# Substitutions in a minibinder against PilT

Target, twitching motility protein PilT from Clostridia: MLHIFCDRKGSGKTKSLIESANKMAINSKGNVVYIDDDNGPIFQLDNKIRFISTEEYDLKDSNHFYGFLCGILSQDYDVSVVYVDGLFNIIERKIDDTAHLFSKIEKLSQKYNVDFYLNINIEKHEVPEFMKKYIA

Starting minibinder, 94 residues: SELERIADIVGRLLGASDRSYDRLERATSDPEIVLKLAEARLFNYETGAAVLLGMAALSESEEERRRLLEKREEVLARVARARPRVEAARARVQ

Computed backbone of the complex, before any changes:
Amino acid sequence: MLHIFCDRKGSGKTKSLIESANKMAINSKGNVVYIDDDNGPIFQLDNKIRFISTEEYDLKDSNHFYGFLCGILSQDYDVSVVYVDGLFNIIERKIDDTAHLFSKIEKLSQKYNVDFYLNINIEKHEVPEFMKKYIA
Amino acid sequence: SELERIADIVGRLLGASDRSYDRLERATSDPEIVLKLAEARLFNYETGAAVLLGMAALSESEEERRRLLEKREEVLARVARARPRVEAARARVQ
């Protein structure tokens, strides 16, 4: 399933996402992947978690990010959970493109039996309608 | 050990370089650690090649697609060099 966490920047969402990933690493039978554009979290993450930085790949649009996810999952069939922090730091904020991306991620989740947890820096009152069904 | 901890961190970084892996392999005489590093290197380079292919396949720009596939060729050269290192490391563990 696709789950999202929406709140303003500085709300503590990064700390909460890291805590969730670390708990998942203990409880999950499959591999846990954590994706971020910043390398800082790697020192706070359980050593079983595969950390992937997007910094070197210049991911600017949703198609590149979707291809990025497809590449990761095609190489590692034991992935069961994917965490993404700072989606709009990784790709440009384009609401229509994001709606399409979330639909593709939902299909990817069903195909590979992978749960996705995404942090999104957006004010709660500004959350687009299409996102509300994904809010955890 | 501290070396094992550093090796685990490097093995989790998709973008770690030949230099980083070579430095860690030279810092240990433990064949199990060398094997772990060799396997992590190969797996991460294979993942990097797969990621670049996926990004290129979904790119709408011919220039960007060409750039991504050229970078992938560089990573595939790393894969080719990493594969025999895994075989050699496995032989030493036995």

The site on PilT centered on a hydrophobic patch formed by Y57, L59 and F68, next to a helix face carrying H64, G67 and G71. Helix 3 of the binder lay across this surface. Helix 1 and the following loop met target I42 and the strand from R50 to I52, while helix 4 reached target E56 and H64. All structures and changes in binding were computed, and none was measured.

## 1. M to L at position 55

Substituting M to L at position 55, in helix 3, was computed to be strongly unfavorable against the starting design. Binder M55 had nestled among target Y57, L59, H64 and F68, whereas the variant could not be placed reliably. Leucine, shorter and branched, probably could not follow methionine's flexible path into this pocket.

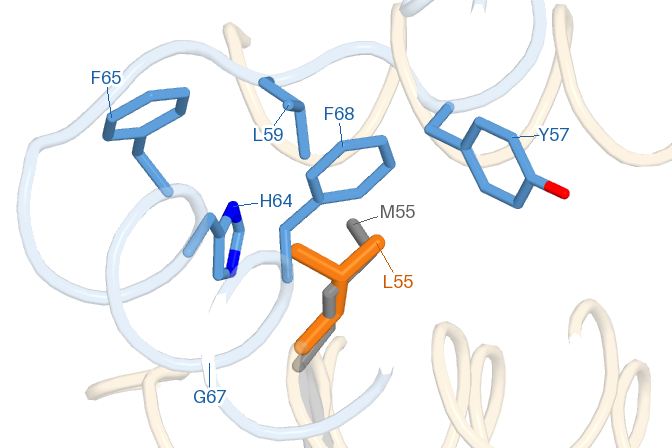
M to L at position 55, laid onto the earlier pose, with the old side chain gray, the new one orange, and target residues including Y57, L59, H64 and F68 blue. Dashes in these pictures mark polar contacts in a single prediction; the text counts only contacts that most of the models share.

## 2. G to P at position 11

The variant with G to P at position 11 scored far below the start. Binder G11 had made no consistent target contact, yet proline left the binding mode uncertain. Its ring may have distorted helix 1 and displaced neighbors that did touch PilT.

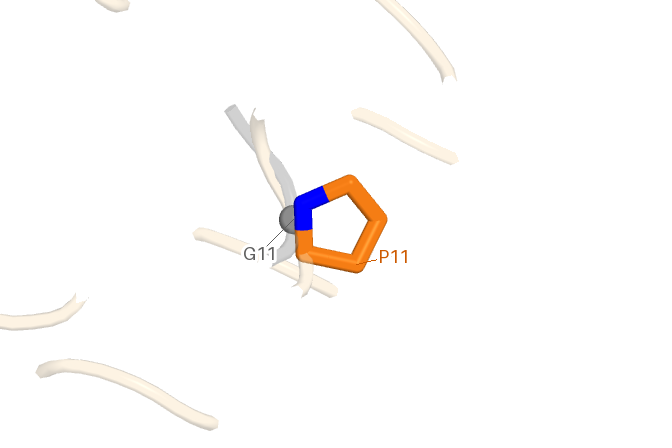
G to P at position 11, with no target residue near enough to show.

## 3. L to H at position 68

A large predicted loss followed L to H at position 68, in helix 4. Binder L68 had only grazed target H64, but with histidine no dependable complex emerged. So light a contact hardly explained the loss; leucine may also have supported the binder's own packing.

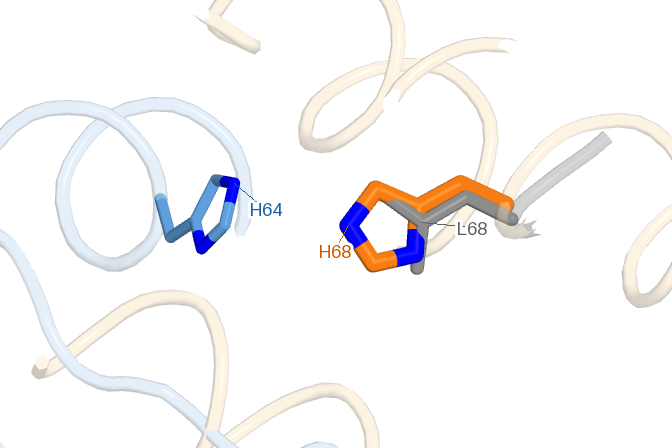
L to H at position 68, laid onto the earlier pose beside target H64.

## 4. V to I at position 51

With V to I at position 51, the design ranked higher than the start and became the current lead. This helix 3 residue kept its contacts with target Y57 and F68 and exchanged G71 for I72. The extra carbon plausibly filled the hydrophobic recess more fully while preserving valine's branched shape.

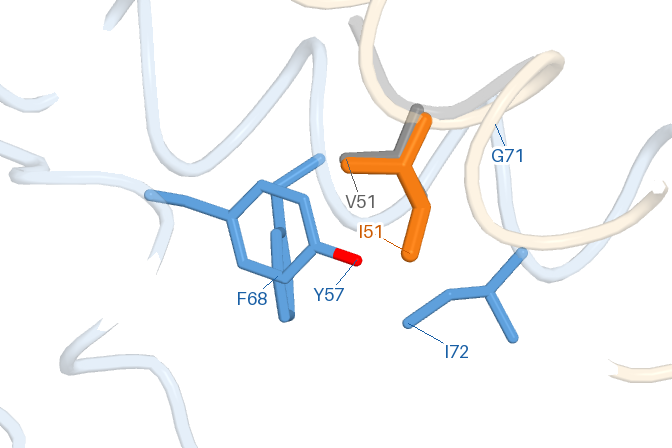
V to I at position 51, with target Y57, F68, G71 and I72.

## 5. K to G at position 71

Changing K to G at position 71 was expected to hurt the current lead badly. Binder K71 had hydrogen-bonded to the backbone of target E56, and the glycine variant had no convincing placement. Glycine removed the donor side chain and may also have loosened helix 4.

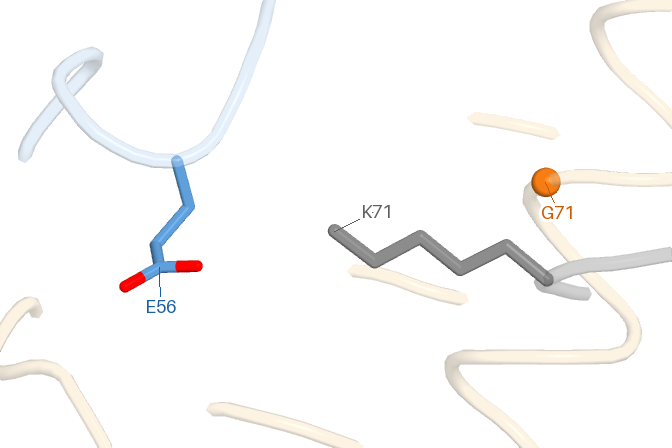
K to G at position 71, near target E56.

## 6. I to W at position 51

The substitution I to W at position 51 ranked far lower than the current lead. Tryptophan still met target Y57 and F68, but touched L59 instead of I72, and the binder sat differently. The indole was probably too bulky for the space isoleucine had occupied.

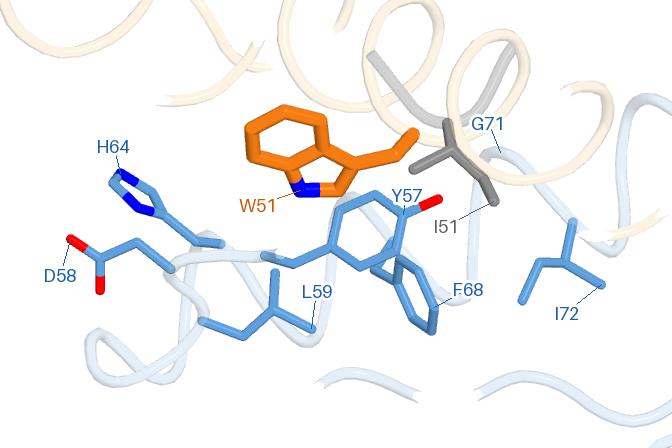
I to W at position 51, with target residues including Y57, L59, F68 and I72.

## 7. I to F at position 51

For I to F at position 51, the predicted loss was large. Phenylalanine rested against target G67 and F68 in an altered binding mode, giving up Y57 and I72. Together with tryptophan, it suggested that a rigid aromatic ring fitted this recess poorly, however hydrophobic.

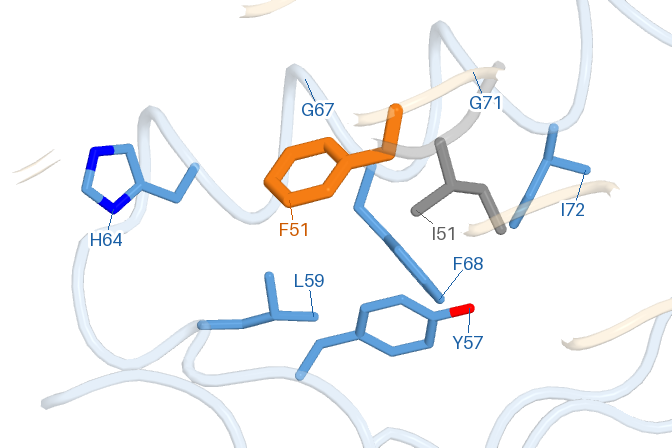
I to F at position 51, with target residues including Y57, G67, F68 and I72.

## 8. D to L at position 8

Replacing the side chain at position 8, D to L, left the ranking essentially unchanged, and the substitution was not kept. Both residues merely brushed target N47 from helix 1, so charge seemed to matter little at this fringe.

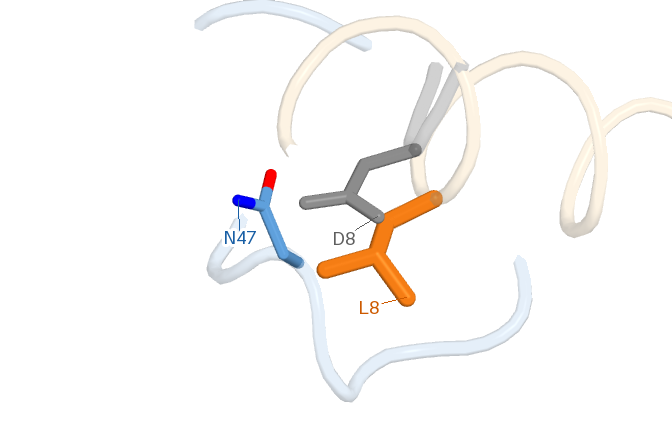
D to L at position 8, beside target N47.

## 9. I to T at position 51

The I to T substitution at position 51 was computed to be highly unfavorable. Isoleucine's packing against target Y57, F68 and I72 gave way to an unresolved binding mode. Threonine is about the size of the tolerated valine, so the likely problem was its hydroxyl in nonpolar surroundings.

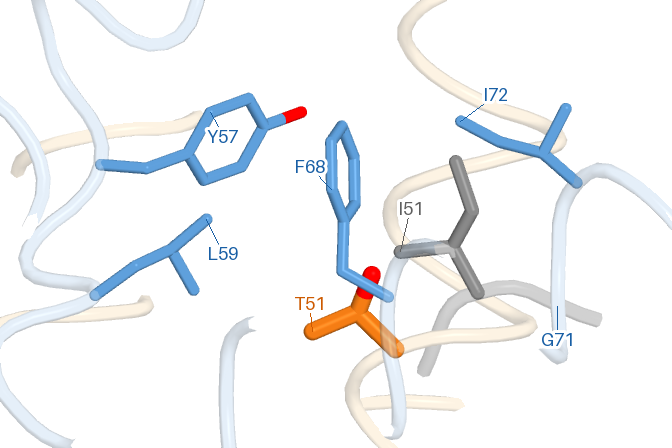
I to T at position 51, with target residues including Y57, F68 and I72.

## 10. S to L at position 59

With S to L at position 59, the variant scored far below the current lead. Binder S59, in the loop after helix 3, had formed a hydrogen bond with target H64; with leucine, no reliable arrangement was found. Leucine lacks the hydroxyl and may also have crowded the turn.

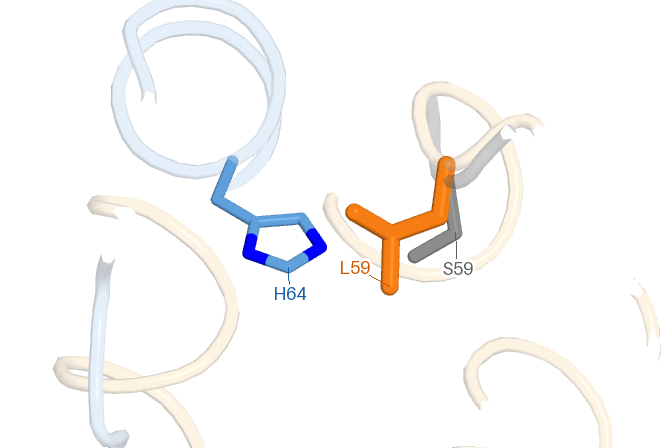
S to L at position 59, laid onto the earlier pose beside target H64.

## 11. A to L at position 50

Substituting A to L at position 50, in helix 3, brought a large predicted loss. Alanine had sat against target G71, whereas leucine met Q75. Binder F43 lost target D76, and new contacts from binder I9 and R12 to target I42 and N47 did not compensate. Glycine lets a neighboring helix approach closely, and leucine probably obstructed that fit.

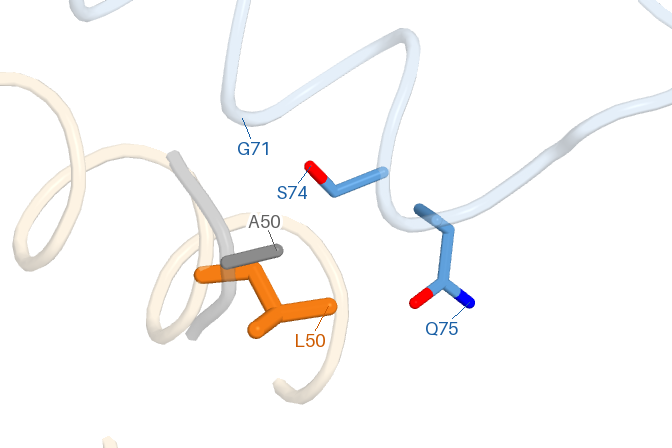
A to L at position 50, with target G71, S74 and Q75.

## 12. L to E at position 58

L to E at position 58 was expected to help, and it joined I51 in the current lead. Like leucine, glutamate lay against target N63, Y66 and G67 from the end of helix 3. Elsewhere, binder E64 left target H64 for a salt bridge with K60, and binder R12 gained a hydrogen bond to the backbone of target D46. A charged tip may have suited this edge, near target K104, but the unchanged local contacts did not establish a cause.

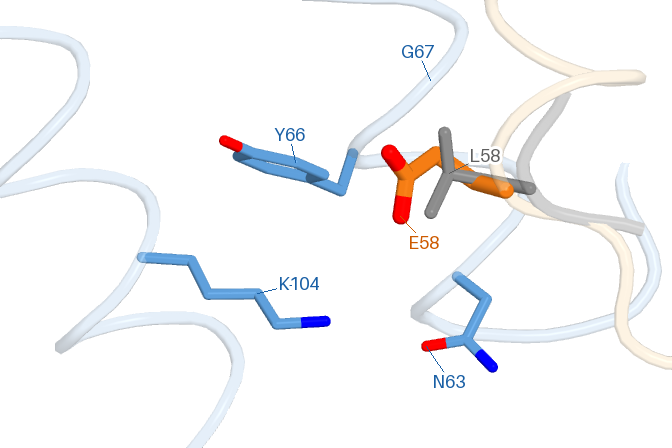
L to E at position 58, with target N63, Y66, G67 and K104.

## 13. R to N at position 67

The variant carrying R to N at position 67 scored about level with the current lead and was set aside. Binder R67, in helix 4, had formed a salt bridge with target D58, while asparagine found no lasting partner. The bridge apparently added little, as is common for ion pairs exposed to water.

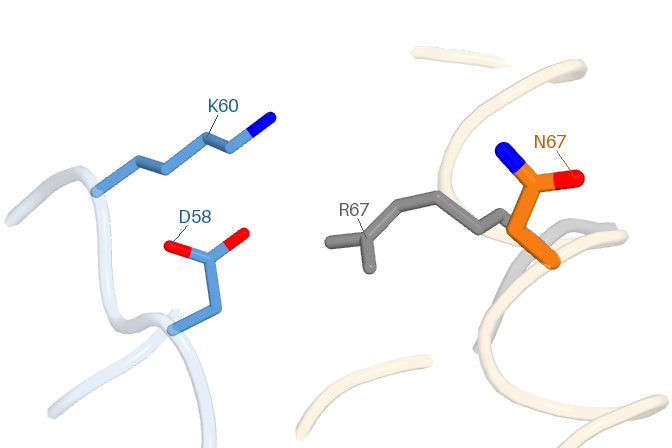
R to N at position 67, with target D58 and K60.

## 14. R to P at position 12

Changing R to P at position 12 was computed to be roughly neutral, so arginine stayed. It had touched target I42 and N47 and hydrogen-bonded to the backbone of L45 and D46; proline leaned on target F51 instead. The new packing may have offset those losses, and the very end of helix 1 may have accommodated proline more easily than position 11.

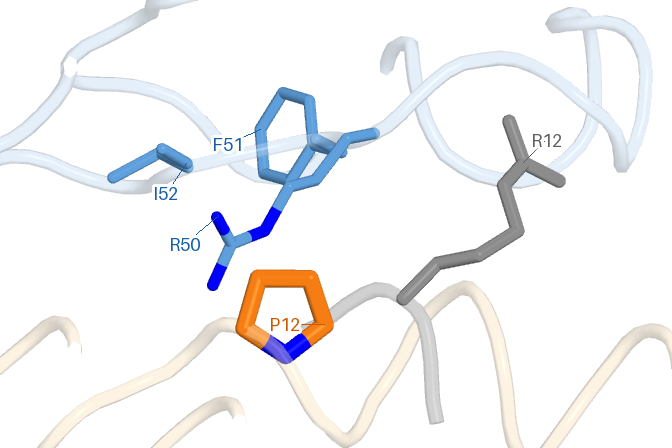
R to P at position 12, with the old binder laid onto the new pose near target R50, F51 and I52.

## 15. G to T at position 48

G to T at position 48, in helix 3, gave no clear predicted gain or loss and was not carried forward. Glycine had scarcely reached target Y57, whereas threonine pressed against it and formed a hydrogen bond. However, binder L52 lost target Y57, and binder E64 lost its salt bridge to target K60, perhaps cancelling the benefit.

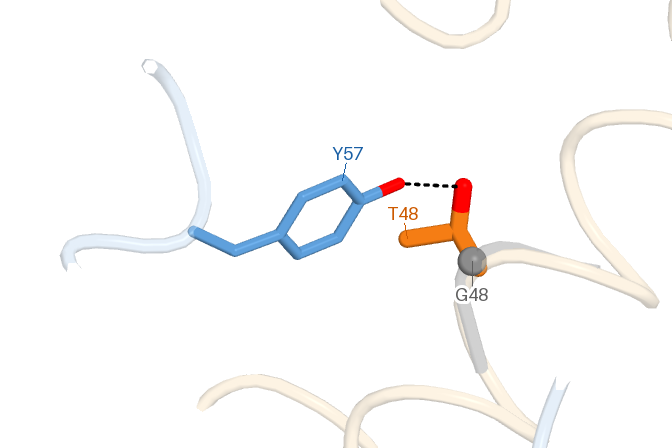
G to T at position 48, beside target Y57.

## 16. L to N at position 13

The substitution L to N at position 13 scored above the current lead and was kept. Either side chain touched target I42 from the loop after helix 1. With asparagine, binder R12 and L14 gained backbone-to-backbone hydrogen bonds with target F51, and R12 also reached target I49, although the salt bridge from binder E64 to target K60 was lost. Asparagine readily adopts turn conformations and may have let the loop align with the target strand.

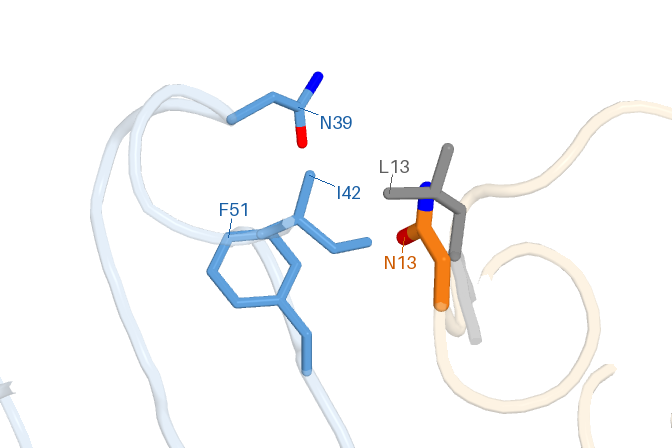
L to N at position 13, with target N39, I42 and F51.

## The resulting design

The best design combined V to I at position 51, L to E at position 58 and L to N at position 13. It ranked far higher than the start, and its interface was predicted with confidence.

Final sequence: SELERIADIVGRNLGASDRSYDRLERATSDPEIVLKLAEARLFNYETGAAILLGMAAESESEEERRRLLEKREEVLARVARARPRVEAARARVQ

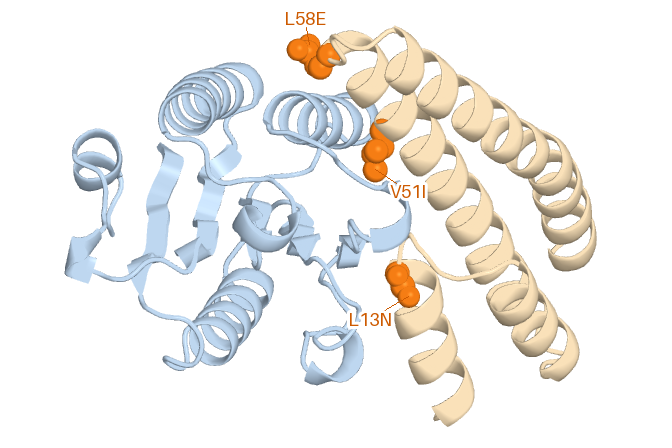
The whole final complex, with the target pale blue, the binder pale orange and the side chains that differ from the start as orange spheres.

## What this target wants from a binder

The predictions favored a closely fitted hydrophobic face on binder helix 3: small A50 against target G71, branched aliphatic I51 against target Y57, F68 and I72, and flexible M55 in the adjoining pocket. Around it they favored polar residues, with glutamate at 58, S59 bonded to target H64, and K71 bonded to the backbone of target E56. Asparagine at binder position 13 was preferred to leucine and came with backbone pairing to target F51. Binder N44 and T47 hydrogen-bonded to target R50 but were never varied.

The predictions argued against aromatic rings or threonine at binder position 51, leucine at 50, 55 or 59, proline at 11, histidine at 68 and glycine at 71. Positions 8, 12, 48 and 67 each tolerated the one substitution tried, so a contact gained or lost did not by itself signal a change in predicted binding.